Researcher: The target is a transcriptional regulator, or possibly one domain of it: MKTPRRQTLENRAARLGLRLSEAGLHVKMEAANNCEAMPRWELSDGKYQDSLCGYATLAEVSEALDHKEIMAEL

The starting design is an 84-residue minibinder: SLDELEKKLRKAKKAIKKGKKGAKETLRKIADELAPYLDPENQEKLKRFMKVGSKSRRESKNVLLDEAEFIEKLIRIVRRRRRR

This is the structural model for those sequences.
Amino acid sequence: MKTPRRQTLENRAARLGLRLSEAGLHVKMEAANNCEAMPRWELSDGKYQDSLCGYATLAEVSEALDHKEIMAEL
Amino acid sequence: SLDELEKKLRKAKKAIKKGKKGAKETLRKIADELAPYLDPENQEKLKRFMKVGSKSRRESKNVLLDEAEFIEKLIRIVRRRRRR
């Protein structure tokens, strides 16, 4: 089910050249090996490579996007 | 000195990758020591960046690594400015 919050975050990611999607197998396997929380979300750089991070909640995605937006202001 | 800050940052990044606790406080200390080198605009950006990281109740490795990367970029900006 698509929510306005999810759609807003997808748009923010796209402005940064990133894609917000549901967490794939790669990030879930990494979480299982090293972290206890299972991610629901993933940010990627627009390629199908899983070089970016998994996030448990949209609030965590929002924090990650806040960081990237501030970093881009440099 | 900036060299000492970079050394502290490299150590913090290794600790973060190992999953050690306390890295957030270490990064905050590094940021505080770096702040006097920064112009006011970048001082505010540093405050905003570190404040975002404090919202999370979980010390996520990814958030901590983003903080370390931001501090590293600021150090590079200071070093470039000093070369002028």
């Amino acid at each position: 089910m698509k929510t306005p919050r999810r759609q807003t975050l997808e748009n923010r990611a796209a402005r940064l050249g990133l894609r917000l999607s549901e967490a794939g197998l790669h990030v879930k396997m990494e979480a299982a090996n090293n972290c206890e929380a299972m991610p629901r979300w993933e940010l990627s750089d627009g390629k199908y490579q899983d070089s970016l991070c998994g996030y448990a909640t949209l609030a965590e995605v929002s924090e990650a996007l806040d960081h990237k937006e501030i970093m881009a202001e440099l | 000195s900036l060299d000492e800050l970079e050394k502290k940052l490299r150590k913090a990044k290794k600790a973060i990758k190992k999953g050690k606790k306390g890295a957030k406080e270490t990064l905050r200390k590094i940021a505080d020591e770096l702040a006097p080198y920064l112009d006011p605009e970048n001082q505010e950006k540093l405050k905003r960046f570190m404040k975002v990281g404090s919202k999370s109740r979980r010390e996520s490795k990814n958030v901590l690594l983003d903080e370390a990367e931001f501090i590293e970029k600021l150090i590079r900006i200071v070093r470039r400015r000093r070369r002028r």

Where do they meet?

Modeller: Mainly along a target helix, where His67, Ile70 and Met71, followed by Leu74, offer a largely nonpolar patch flanked by Glu60, Glu63 and Glu73. The binder covers it with Phe49 from helix 3 and Phe70 from helix 4, while its Arg48 and Arg58 form salt bridges at either end. All structures and binding effects here are computed, and would need testing by experiment.

Researcher: With that design as the template, what does Glu25Lys/Asn62His do?

Modeller: Predicted binding is essentially unchanged, so the template stays. Binder position 25, in helix 2, makes no lasting target contact either way. In helix 4, His62 keeps the contact with target Cys53 and adds Tyr55, without evident benefit.

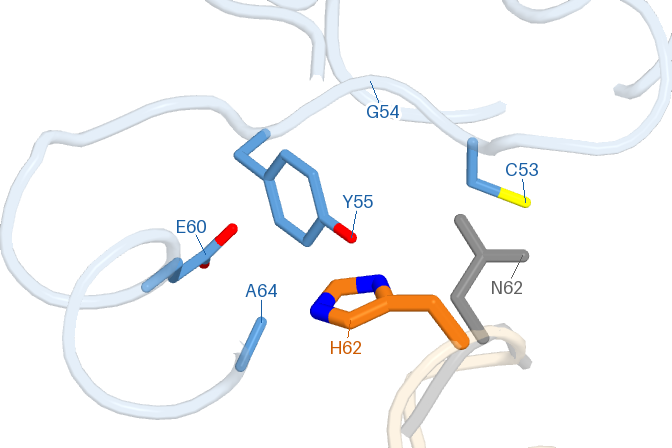
Asn62His near target Cys53 and Tyr55, with the old side chain gray, the new one orange and target residues blue. Here and below, any dashes link polar atoms that lie close in one sampled model; only those that persist from model to model count as bonds in the text.

Researcher: What about Arg48Gln/Arg58Ser?

Modeller: The modelled interaction gets weaker. Gln48, in helix 3, loses the salt bridge to target Glu73 and only grazes Ile70, while Ser58, in a loop, loses the bridge to target Glu60. Either loss could contribute.

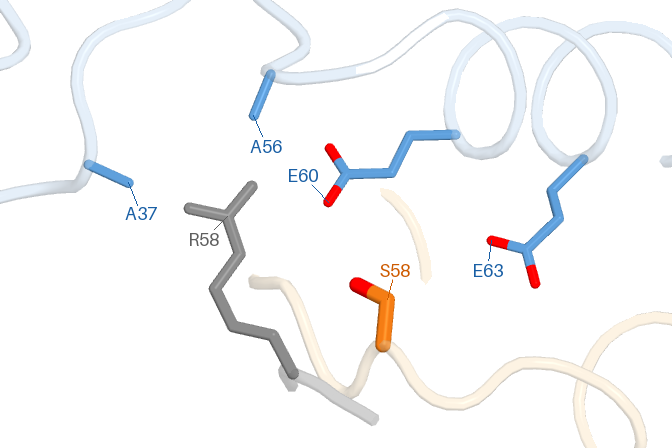
Arg58Ser near target Glu60 and Glu63.

Researcher: And Phe49Leu/Ser56His?

Modeller: This is predicted to weaken binding greatly. Phe49 lies against target His67, Ile70 and Met71, whereas loop residue Ser56 only brushes target Glu63. The mutant cannot be placed reliably, and the missing ring is the likelier cause.

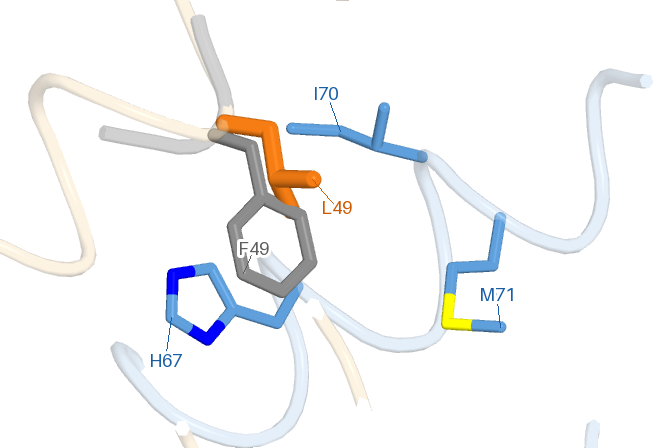
Phe49Leu with target His67, Ile70 and Met71.

Researcher: What does Arg48Gln do alone?

Modeller: Its predicted effect is negative. Arginine offers both a long stem for target Ile70 and a positive tip for Glu73. The shorter, neutral glutamine gives up the bridge and most of that packing.

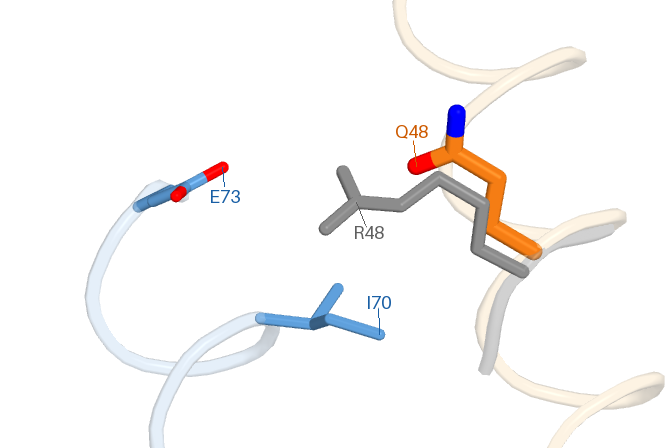
Arg48Gln beside target Ile70 and Glu73.

Researcher: How does Lys55Leu/Leu74Phe fare?

Modeller: It is predicted to be very harmful, and its placement is uncertain. Loop residue Lys55 has no stable target contact, while the binder's Leu74, in helix 4, touches the target's Leu74. A bulky ring may fit poorly there, but the loop substitution could also matter.

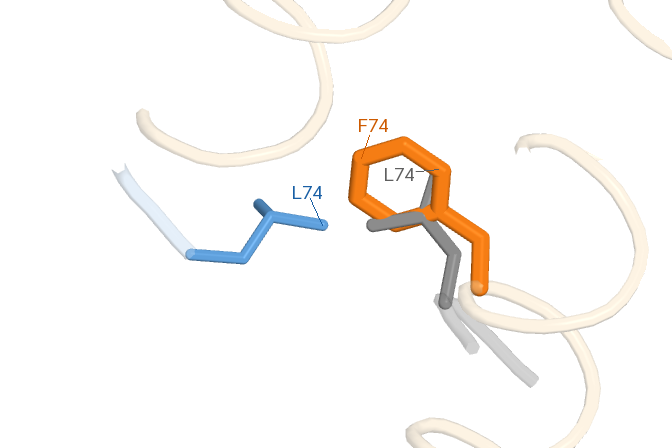
Binder Leu74Phe beside target Leu74.

Researcher: And Phe70Lys?

Modeller: Modelled binding gets much weaker. Phe70 rests against target Ile70, Met71 and Leu74, and with lysine no dependable arrangement emerges. Burying a charge among those nonpolar side chains is probably costly.

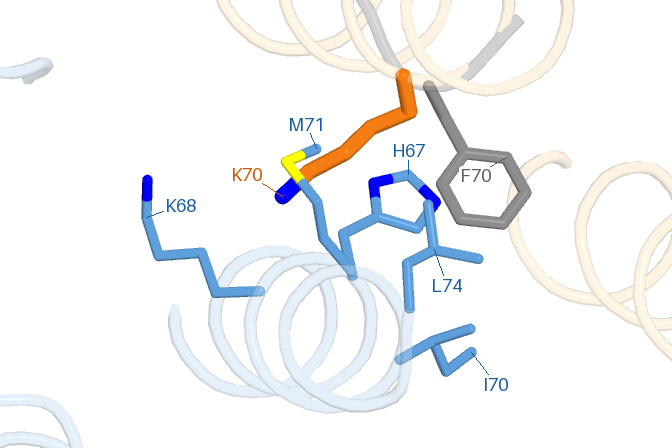
Phe70Lys laid onto the template's pose, near target Ile70, Met71 and Leu74.

Researcher: What happens with Lys73His/Leu74Ile?

Modeller: The pair is predicted to weaken binding. Both helix 4 positions still touch target Leu74, and His73 still reaches Met71. However, binder Phe49 and Glu69 lose their contacts with target Met71, suggesting a shift in how the helices sit.

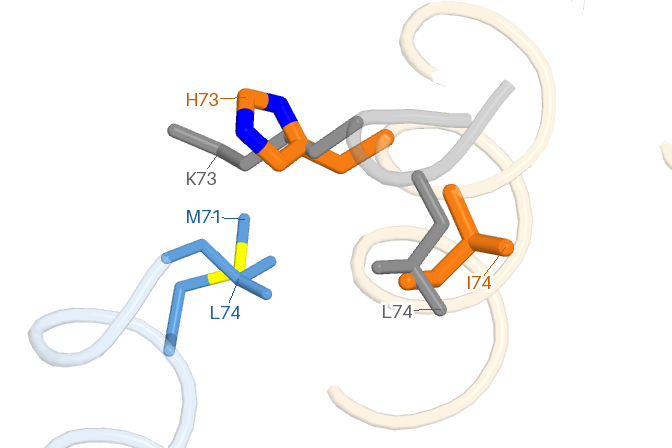
Lys73His/Leu74Ile with target Met71 and Leu74.

Researcher: What about Phe49Tyr/Phe70Met?

Modeller: The predicted effect is negative, with no trustworthy bound structure. Both phenylalanines cover the target's patch around Ile70 and Met71. An added hydroxyl or a flexible chain in place of a ring might disturb that fit.

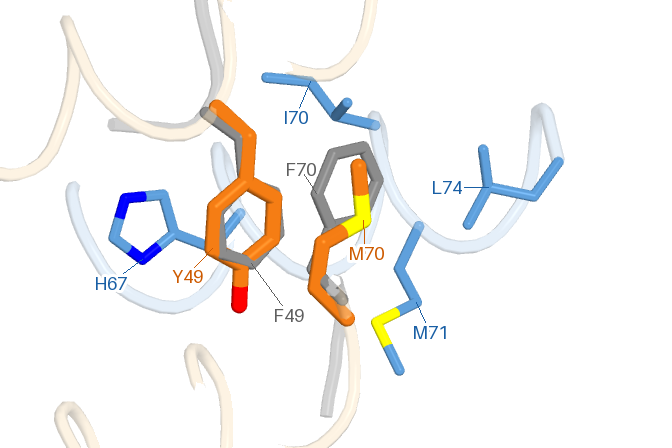
Phe49Tyr/Phe70Met with target His67, Ile70, Met71 and Leu74.

Researcher: And Gly53Ala, in the binder's loop?

Modeller: It is predicted to be harmful. Unlike glycine, Ala53 makes a backbone hydrogen bond to target His67, and binder Arg58 gains packing against Glu60. But Phe49 loses its own backbone bond to His67 and its Met71 contact, and binder Ile77 leaves target Leu74. The gains seem to displace more useful contacts.

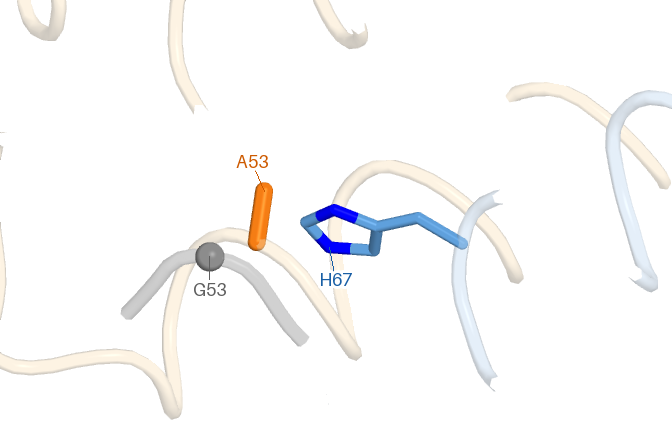
Gly53Ala near target His67.

Researcher: How about Ser56Lys/Asn62Met?

Modeller: This is predicted to be harmless but no help, so it is not kept. Binder position 56 still only skims target Glu63. Met62 trades packing against target Cys53 for a glancing contact with Leu52.

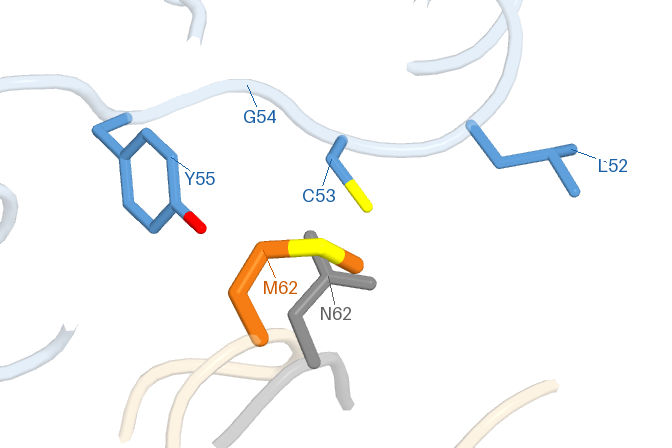
Asn62Met near target Leu52, Cys53 and Tyr55.

Researcher: What does Arg58Lys/Phe70Ile do?

Modeller: The modelled interaction gets weaker. Lysine keeps the charge that pairs with target Glu60, and isoleucine stays nonpolar for the patch around Met71, so reach and shape may matter too. The placement is too uncertain to show which contacts survive.

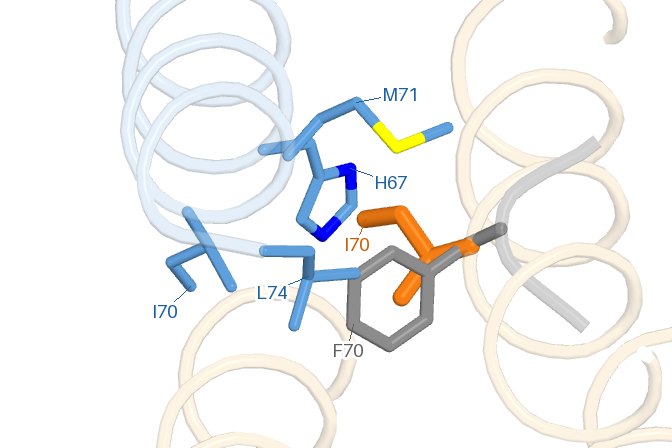
Phe70Ile with target His67, Ile70, Met71 and Leu74.

Researcher: And Phe49Leu by itself?

Modeller: Predicted binding weakens sharply, even without Ser56His, and again the binder finds no settled position. Leucine apparently cannot replace the broad, flat ring against target His67, Ile70 and Met71.

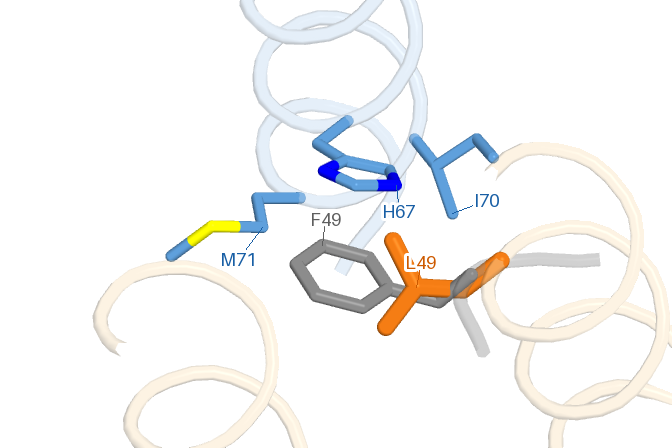
Phe49Leu beside target His67, Ile70 and Met71.

Researcher: What about Arg48Leu?

Modeller: That is predicted to weaken binding. Leucine preserves packing against target Ile70 but cannot bridge to Glu73. Together with Arg48Gln, this suggests that the positive charge matters.

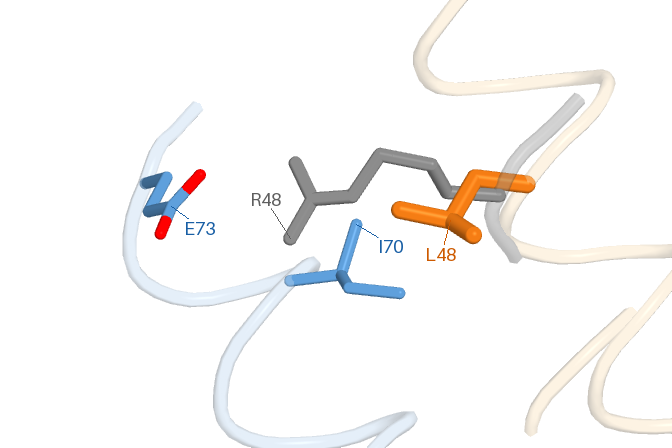
Arg48Leu with target Ile70 and Glu73.

Researcher: How does Glu67Arg, in helix 4, fare?

Modeller: It is predicted to strengthen binding, and becomes the template. Either side chain only brushes target His67, but neighbouring binder Asp66 now packs against that histidine and hydrogen-bonds to it. Binder Asn62 loses target Cys53, and the two Leu74 residues part. The benefit may be indirect, or reflect less repulsion from an acidic target surface.

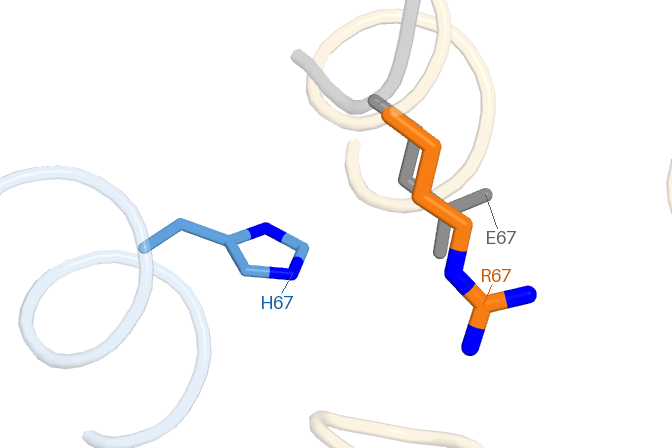
Glu67Arg near target His67.

Researcher: On that template, what does Lys45Leu/Arg67Lys do?

Modeller: The modelled interaction gets stronger, and both substitutions join the template. In helix 3, Lys45 touches target Glu73 and hydrogen-bonds to its backbone; Leu45 instead lies against Ile70, Glu73 and Leu74. Lys67 now packs against target His67, although binder Asp66 loses its hydrogen bond and binder Glu69 its Met71 contact. Wider nonpolar coverage plausibly helps, but neither substitution can be credited alone.

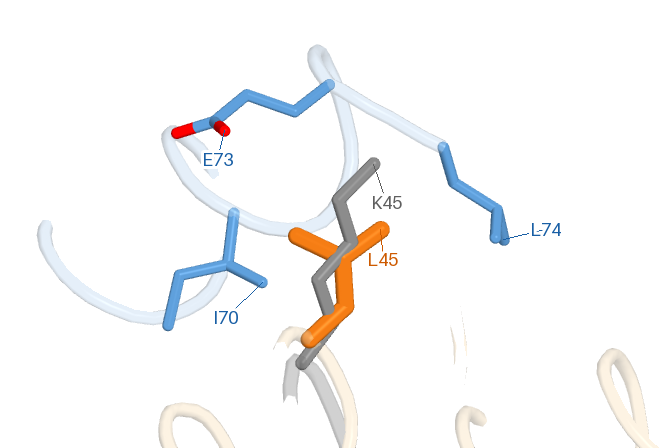
Lys45Leu with target Ile70, Glu73 and Leu74.

Researcher: And Arg48Glu/Gly53Ser?

Modeller: The predicted effect is strongly negative. Glu48 replaces the bridge to target Glu73 with a pairing of negative charges, which probably repel. Ser53 packs against and hydrogen-bonds to target Glu63, which glycine hardly reaches, yet losing glycine may carry its own cost, as Gly53Ala suggests.

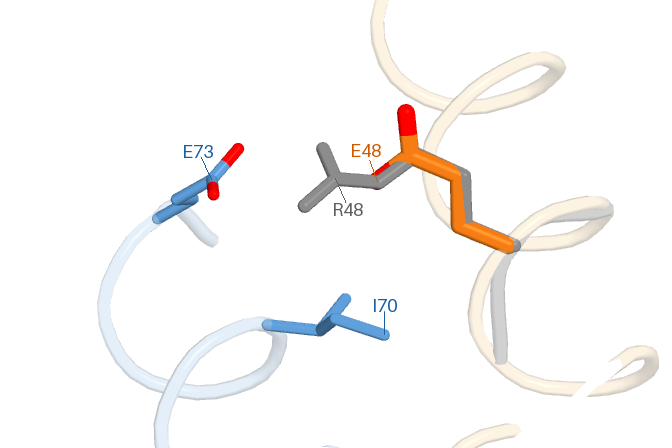
Arg48Glu beside target Ile70 and Glu73.

Researcher: What happens with Lys67Tyr/Phe70Tyr?

Modeller: Modelled binding becomes far weaker, with no reliable docking. In the template, Lys67 contacts target His67 and Phe70 contacts Met71. Extra bulk or lost charge at the former, or a hydroxyl at the latter, could be responsible.

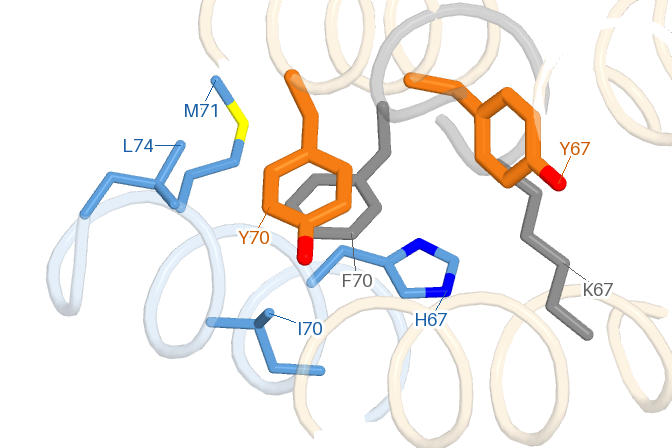
Lys67Tyr/Phe70Tyr with target His67, Ile70, Met71 and Leu74.

Researcher: And Phe49Tyr/Asp66Asn?

Modeller: This mutant is predicted to be very harmful to binding. Both original residues contact target His67, and the new arrangement is unresolved. A hydroxyl may be unwelcome near target Ile70 and Met71, though Tyr49 never appears without another substitution.

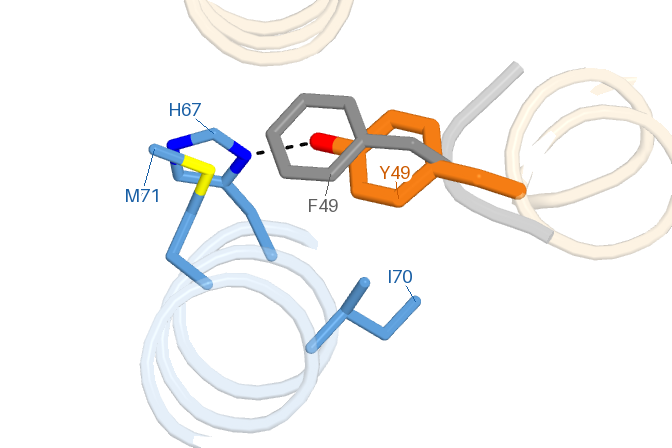
Phe49Tyr with target His67, Ile70 and Met71.

Researcher: Which design is best overall?

Modeller: The one carrying Lys45Leu/Glu67Lys relative to the start, which it is predicted to outperform by a wide margin: SLDELEKKLRKAKKAIKKGKKGAKETLRKIADELAPYLDPENQELLKRFMKVGSKSRRESKNVLLDKAEFIEKLIRIVRRRRRR

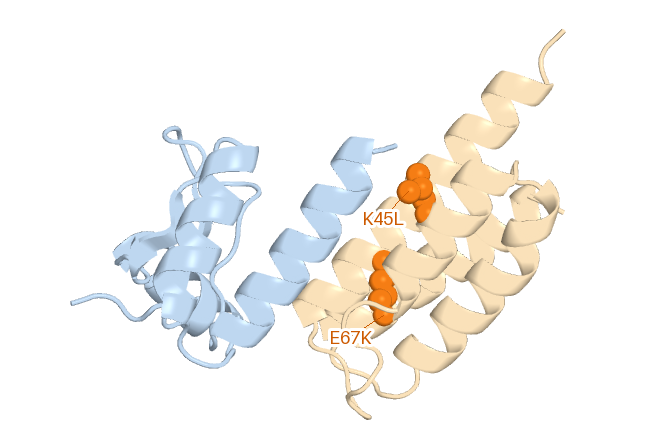
The final complex, with the target pale blue, the binder pale orange and the Lys45Leu/Glu67Lys side chains as orange spheres.

Researcher: So what does this target want from a binder?

Modeller: The predictions favor close coverage of target His67, Ile70, Met71 and Leu74, centred on binder Phe49 and Phe70. Every mutant replacing either ring fares worse. They also favor the combination of nonpolar Leu45 at the patch's edge and Lys67 beside target His67, along with Arg48 to pair with target Glu73.

Around that core, binder Val52 and Asp66 contact target His67, while Lys73 and Ile77 cover target Leu74. Farther out, binder Lys61 bridges to target Glu36, and position 62 appears tolerant of different side chains.

The predictions argue against leucine at binder position 49, a charge like lysine's at 70, and a neutral or acidic residue at 48. They also favor keeping Gly53 and, less certainly, the binder's Leu74, since a new contact seems to be worth little if it unsettles the central packing.